The target is a TIGR02444 family protein from Sphingomonadales.

Target sequence: MTVARLSREACSLWQFSLAVYEQPQVPPACLMLQDCYGVDVNLLLYAGWRAWRGDALSDAGCVSALRRSDIWRQELVFPLRALRRRAGDLARENPGFAQAYAAVKSCELELEKQQQAMLADGWVHDQGAEADIATTLQVFAASMGIIEEGEVKPALATITAAMESIAR

Starting nanobody, numbered sequentially along the chain: QVQLQESGGGLVQAGGSLRLSCAASGSTFSDLIMGWYRQAPGKQRELLASISEGGGTWYADSVKDRFTISRDNAKNTVYLQINSLKPEDTAVYYCNSAERLGFYWGQSYWGQGTQVTVSS

Modelled complex:
């Protein structure tokens, strides 16, 4: 267990994300959003974190975040994930690749940490505003054009409840 | 690499029940989400239920009152209990696993599928 309660001022985006993910219903909802609808889960966590802090993204901010996320994922995340998958296959067949596989996983994780750090440090320039988490996550999904798709709203509601449970 | 083998499908009358099983081999279950999907002919594959290592579950609204996912970590097996079956539940049912790295979900492993056919 990495975090139980966080103060608003001491809670980094990464720490907030860990606390949200510790709630058992969150990982399944995030997996569904990522796999079925192409959601960048780190952007979803970022959008929620901004709202949780009282500094929610605007509609334009959500669009800007999505554009930056797409470039970041196409240039770095997806190629590294493909390499990790191939290295994992090799490691299953030949234990001599175990350390190479672990190194690729570590690199992928460090890039993810850096993405969150950049987001938290103003990578998406947007003048924030007071809005609740539910409204912000719905705006984020609407900006992706997926808000009316199947199970998106229930998944967002699950994630919203988890974020709201984090003490401010 | 994870290998997944589904079983438990078959022909059943409407109102009946089946218990689907998915045996996993070749990997650890740490940080894996196990899930069940289905695909009817001519339709897209849809996620029905998933379960994390910690036991957290998610269900699609269309099945949440009738389907139950569960996990036996000692046997590396995930189950889907499917009750009150309707002809519209007829599909190939697939087991899936997803590995988490940070907050992203990578590598998805799929089973070969098991046919469920519900007669009226």
């Amino acid at each position: 267990m990495t975090v139980a309660r966080l103060s608003r001022e001491a809670c980094s985006l990464w720490q907030f994300s860990l606390a949200v993910y510790e709630q058992p219903q969150v990982p399944p909802a995030c997996l569904m959003l990522q796999d079925c609808y192409g959601v960048d889960v780190n952007l979803l966590l970022y959008a929620g974190w901004r709202a949780w802090r009282g500094d929610a993204l605007s509609d334009a901010g959500c669009v800007s975040a999505l554009r930056r996320s797409d470039i970041w994922r196409q240039e770095l995340v997806f190629p590294l994930r493909a390499l990790r998958r191939r290295a994992g296959d090799l490691a299953r067949e030949n234990p001599g690749f175990a350390q190479a596989y672990a190194a690729v996983k570590s690199c992928e994780l460090e890039l993810e940490k850096q993405q969150q750090a950049m987001l938290a440090d103003g990578w998406v320039h947007d003048q924030g505003a007071e809005a609740d988490i539910a409204t912000t996550l719905q705006v984020f999904a609407a900006s992706m054009g997926i808000i009316e798709e199947g199970e998106v709203k229930p998944a967002l509601a699950t994630i919203t409840a988890a974020m709201e449970s984090i003490a401010r | 690499q994870v290998q997944l083998q589904e079983s438990g499908g078959g022909l059943v009358q409407a109102g009946g029940s089946l218990r689907l099983s998915c045996a996993a081999s070749g990997s650890t279950f740490s940080d894996l989400i196990m899930g069940w999907y289905r695909q009817a002919p001519g339709k897209q594959r849809e996620l029905l239920a998933s379960i994390s290592e910690g036991g957290g579950t998610w269900y699609a609204d269309s099945v949440k009152d009738r389907f139950t996912i569960s996990r036996d970590n000692a046997k590396n097996t995930v189950y889907l209990q499917i009750n009150s079956l309707k002809p519209e539940d007829t599909a190939v049912y697939y087991c899936n696993s997803a590995e988490r790295l940070g907050f992203y979900w990578g590598q998805s492993y799929w089973g070969q599928g098991t046919q469920v056919t519900v007669s009226s």

All structures and binding outcomes here are computed predictions, not measurements.

Problem: What does G56Y+F103L, in the nanobody's CDR2 and CDR3, do to the starting design?

Solution: Predicted affinity falls sharply, and no reliable pose emerges. Gly56 only grazes the target, whereas Phe103 nestles among the target's Trp14, Ser17, Leu18, Tyr21, Leu45 and Gln116. Leucine may fill this largely hydrophobic pocket poorly, but the bulky Tyr56 could also be responsible.

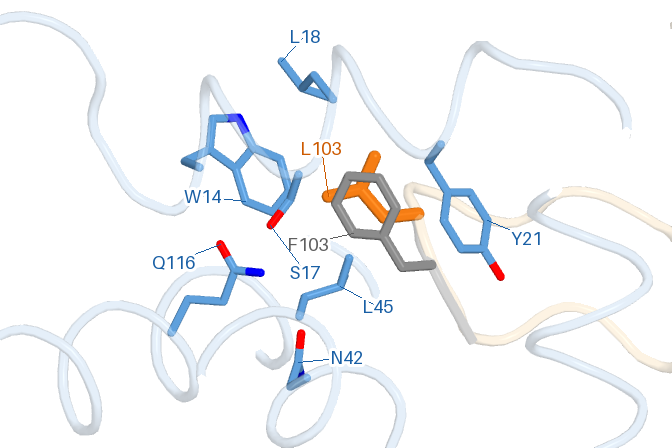
F103L near the target's Trp14, Leu18, Tyr21 and Leu45, with the old side chain gray, the new one orange and target residues blue. Each close-up shows one of several predicted models, with close polar atoms joined by dashes; the text goes by what most predictions agree on, which may be fewer bonds.

Problem: How does the starting design respond to E99D+L101E in CDR3?

Solution: Predicted affinity is essentially unchanged, and the replacements are not kept. Asp99 loses the salt bridge Glu99 makes with the target's Lys105. Glu101 only brushes that lysine, giving up leucine's packing against the target's Arg84, Lys105, Glu108 and Leu109. The pose shifts, and new contacts may compensate, including a salt bridge from framework Arg45 to the target's Glu151.

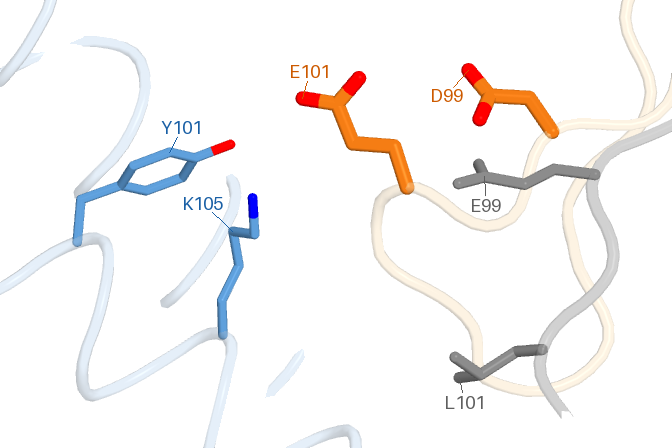
E99D+L101E near the target's Tyr101 and Lys105, with the old binder laid onto the new pose.

Problem: What happens with F103Y alone?

Solution: This is a far poorer predicted binder than the start, with no dependable pose. Tyrosine keeps the aromatic ring and adds only a hydroxyl. The pocket around the target's Trp14 and Leu18 therefore seems closely matched to phenylalanine, perhaps lacking room or a partner for a buried polar group.

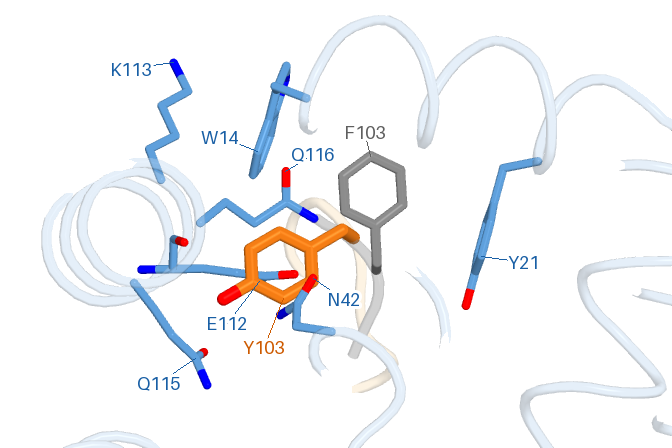
F103Y laid onto the earlier pose, near the target's Trp14, Tyr21, Asn42 and Gln116.

Problem: How does S52N in CDR2 compare with the start?

Solution: Predicted affinity falls. Ser52 lightly touches the target's Pro24 and Pro28, while the larger Asn52 holds no consistent contact. The nanobody shifts, making some new contacts but losing those of its Ile33, Leu47 and Trp58 with the target's Leu31, Met32 and Pro28, respectively. That lost hydrophobic packing may explain the decline.

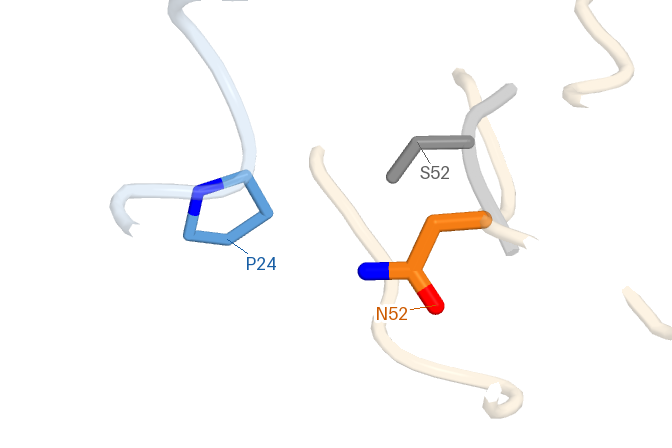
S52N beside the target's Pro24.

Problem: What follows from G56S+W105G, in CDR2 and CDR3?

Solution: Predicted affinity rises, making this the best design so far, and both replacements carry forward. Ser56, like the glycine before it, hardly meets the target. Trp105 hydrogen-bonds to the target's Tyr21 and Gln34 and packs against these, Pro27 and Leu31, whereas Gly105 offers just a backbone hydrogen bond to the target's Arg84.

The pose shifts, bringing the nanobody's Gln44, Leu47 and Ser50 to the target's Gly150, Gln25 and Pro24, respectively. Removing the large ring may allow a better overall fit, though neither replacement is tested alone.

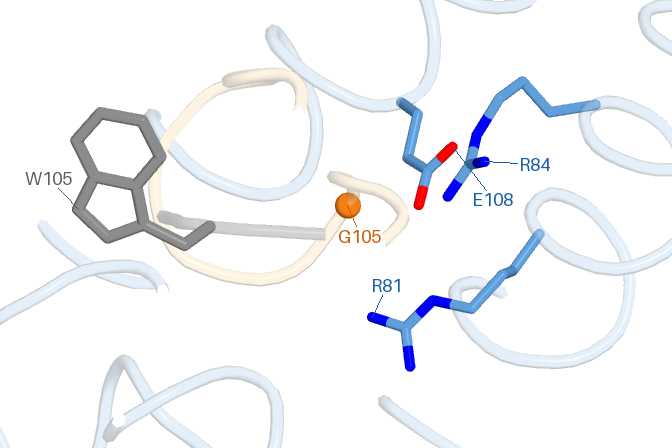
W105G near the target's Arg81, Arg84 and Glu108, with the old binder laid onto the new pose.

Problem: How does the best design so far fare with W58D+R100Y?

Solution: It becomes a much poorer predicted binder and has no trustworthy pose. In CDR2, Trp58 rests against the target's Gln25, and in CDR3, Arg100 hydrogen-bonds to the backbone of the target's Tyr21. Aspartate lacks the broad ring of the first and tyrosine the flexible, charged reach of the second, so either could be at fault.

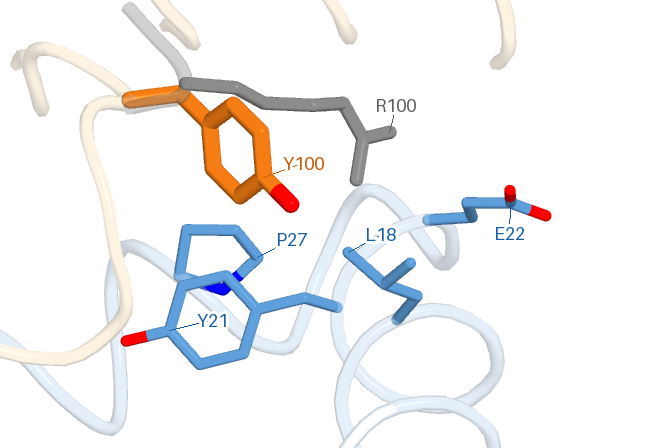
R100Y near the target's Leu18, Tyr21, Glu22 and Pro27.

Problem: What is the effect of W58L+F103L?

Solution: Predicted affinity drops steeply, again without a credible pose. Trp58 on the target's Gln25 and Phe103 in the Trp14 pocket both give way to smaller aliphatic side chains. Hydrophobicity alone is apparently not enough at one or both sites.

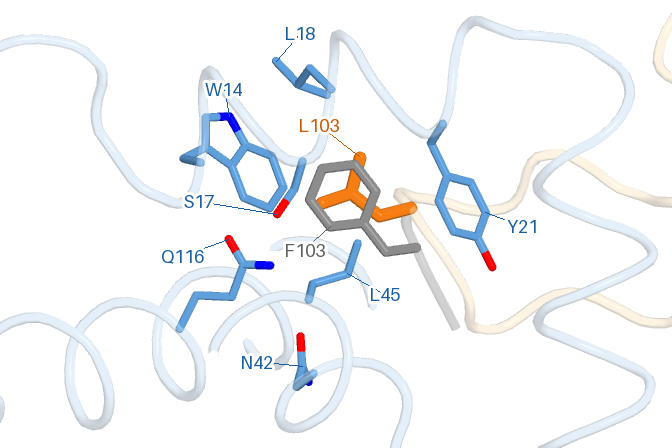
F103L among the target's Trp14, Leu18, Tyr21 and Leu45.

Problem: What does G106Y in CDR3 do?

Solution: The design is a far poorer predicted binder, and its pose is uncertain. Gly106 only skims the target's Leu31, Arg84 and Arg85, so there is little direct contact to lose. The loop may instead depend on glycine's small size or backbone freedom.

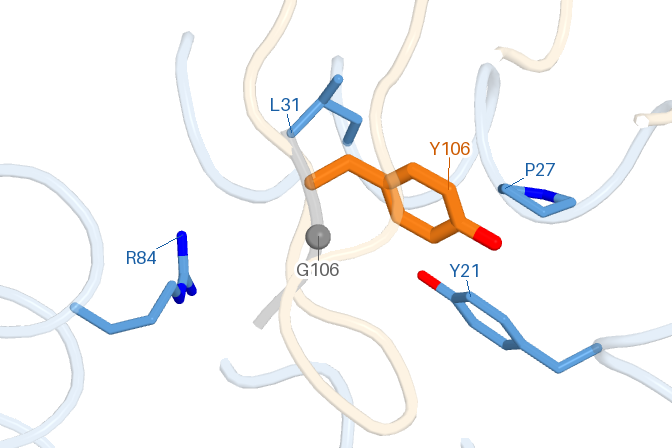
G106Y near the target's Tyr21, Pro27, Leu31 and Arg84.

Problem: How does F103S+G106R turn out?

Solution: Predicted affinity falls a long way. Ser103 gives up the pocket contacts and merely grazes the target's Leu109. In a shifted pose, Arg106 does much more than glycine, packing against the target's Tyr21 and Val41, hydrogen-bonding to Asn42 and forming a salt bridge with Glu112. These gains seem unable to make up for the missing phenylalanine and the rearrangement.

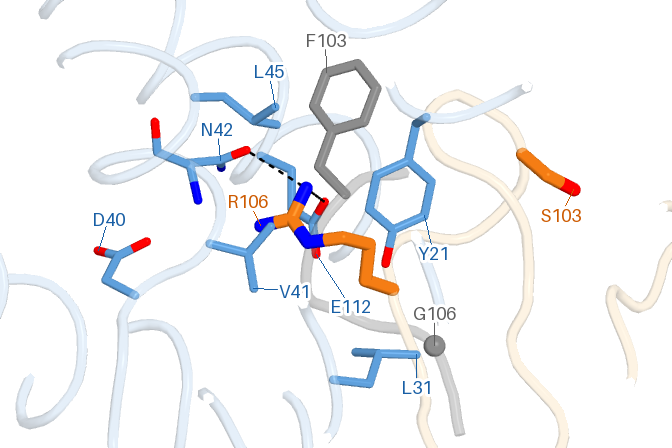
F103S+G106R near the target's Tyr21, Val41, Asn42 and Glu112.

Problem: What comes of Q107E+S108L, further along CDR3?

Solution: This is a better predicted binder and becomes the best design so far, with both replacements retained. Gln107 and Ser108 make only glancing contact. Glu107 now forms salt bridges with the target's Arg84 and Arg85, while Leu108 lies against its Pro28, Leu31 and Met32. An acid meets a basic patch and a nonpolar side chain meets a hydrophobic one, so both plausibly contribute.

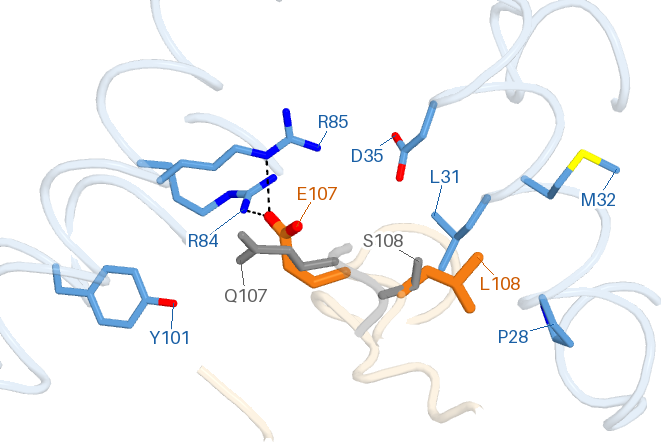
Q107E+S108L with the target's Pro28, Leu31, Met32, Arg84 and Arg85.

Problem: How does G105T+L108D affect the best design so far?

Solution: Predicted affinity falls markedly. Thr105 adds to glycine's faint contacts, packing against the target's Glu108 and hydrogen-bonding to Glu112. Asp108, however, keeps only Leu31 of leucine's three partners and sits near the target's Asp35. Lost packing and charge repulsion are likely causes, although threonine could also constrain the loop.

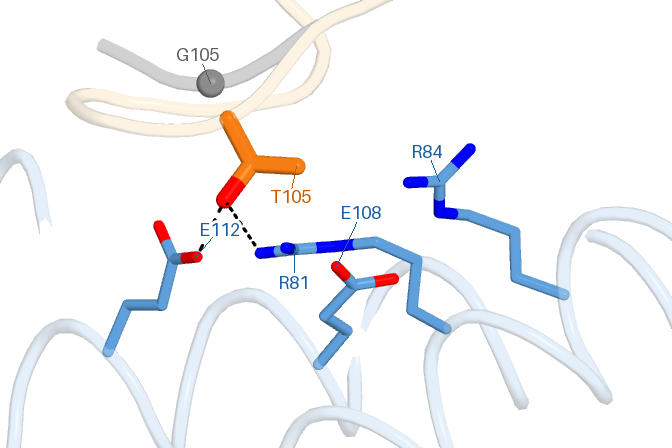
G105T near the target's Arg81, Arg84, Glu108 and Glu112.

Problem: What does Y104S in CDR3 change?

Solution: Predicted affinity rises, and Ser104 is carried into the best design so far. Tyr104 packs against the target's Trp14, Tyr21, Asn42 and Glu112. Serine instead hydrogen-bonds through its backbone to the target's Gln34, Arg81 and Glu112, and through its hydroxyl to the latter two. Neighbouring Phe103 and Gly105 also gain backbone hydrogen bonds, to the target's Tyr21 and Arg84 respectively. A small polar residue seems to let the loop settle against these polar partners.

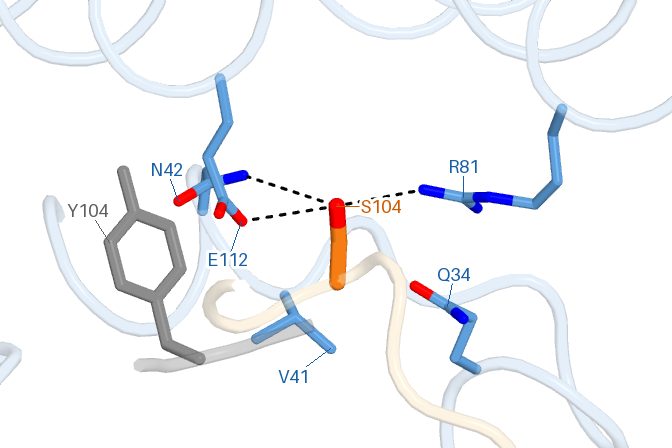
Y104S near the target's Gln34, Arg81 and Glu112, with the old binder laid onto the new pose.

Problem: What results from G106E+E107I?

Solution: The design is a poorer predicted binder. Glu106 takes over Glu107's salt bridges with the target's Arg84 and Arg85, but also approaches the like-charged Asp89. Ile107 packs against the target's Leu31 and forms a backbone hydrogen bond with Asp35. Repulsion, the loss of glycine or the broken bond between the nanobody's Arg100 and the target's Tyr21 could each contribute.

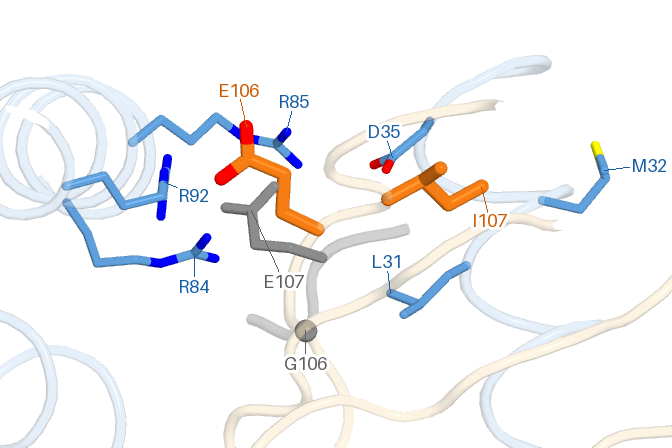
G106E+E107I near the target's Leu31, Asp35, Arg84 and Arg85.

Problem: How does S52N+L101S compare with the best design so far?

Solution: Predicted affinity falls. This time Asn52 improves on serine's light touch, packing against the target's Pro24 and hydrogen-bonding to the backbone of Glu22. Ser101, though, scarcely reaches the target, where leucine packs against Arg84, Lys105 and Leu109, and the nanobody's Glu107 loses its salt bridge to Arg84. These losses may matter, but S52N also lowers predicted affinity by itself in the starting design.

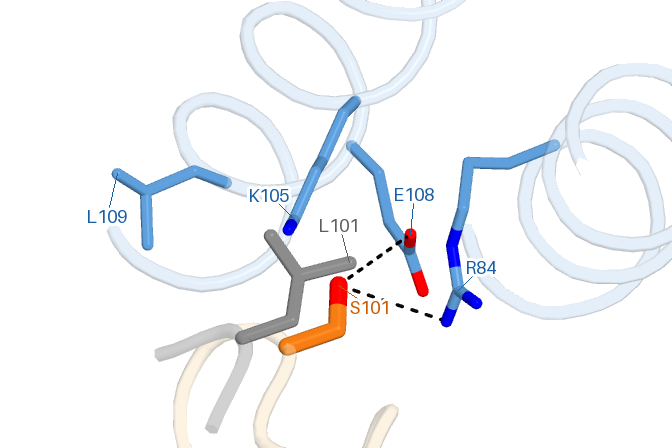
L101S near the target's Arg84, Lys105, Glu108 and Leu109.

Problem: What happens with G102L+L108E in CDR3?

Solution: A far poorer predicted binder results. Leu102 packs against the target's Trp14, Leu109 and Glu112, where glycine has little contact. Glu108 abandons the hydrophobic patch and lies near the target's Asp35. This echoes L108D and suggests that an acid is unsuitable here, though losing glycine at 102 may hurt too.

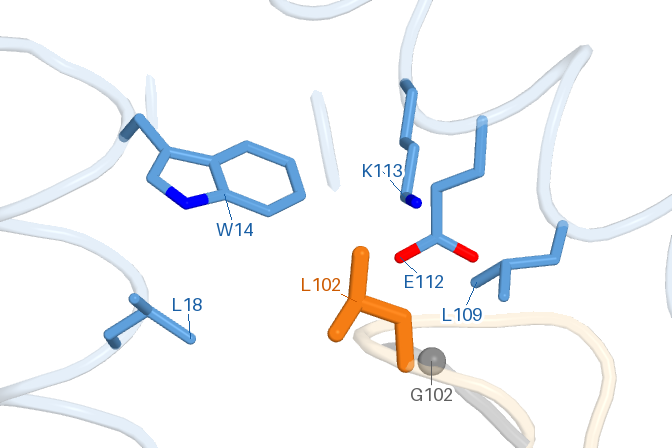
G102L near the target's Trp14, Leu18, Leu109 and Glu112.

The best design overall carries G56S+Y104S+W105G+Q107E+S108L. It is a much better predicted binder than the start, and its interface is modelled with confidence.

Final sequence: QVQLQESGGGLVQAGGSLRLSCAASGSTFSDLIMGWYRQAPGKQRELLASISEGGSTWYADSVKDRFTISRDNAKNTVYLQINSLKPEDTAVYYCNSAERLGFSGGELYWGQGTQVTVSS

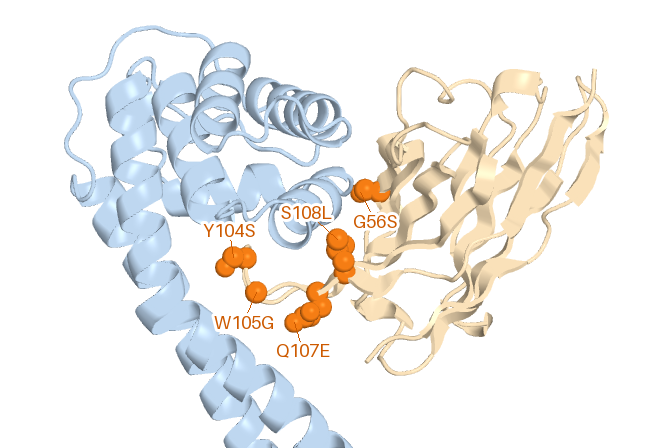
The final complex, with the target pale blue, the nanobody pale orange and side chains that differ from the start as orange spheres.

For this target, the predictions favor an interface carried mainly by CDR3. It needs phenylalanine at 103 for the pocket lined by the target's Trp14, Leu18, Tyr21 and Leu45, and a small polar residue at 104 for the target's Arg81 and Glu112. They also favor an acid at 107, facing the target's Arg84 and Arg85, and a hydrophobic side chain at 108, covering its Pro28, Leu31 and Met32. The nanobody's Arg100, Leu101 and Trp58 add support, as does the salt bridge from its Arg45 to the target's Glu151.

The predictions argue against even a conservative replacement of Phe103, against tyrosine at 106 and against asparagine at 52. With less certainty, because the replacements come in pairs, they discourage acids at 108 and favor glycine at 102 and 105. Extra contacts at one position are no guarantee of a better predicted binder, as the fit of the whole loop appears to matter more.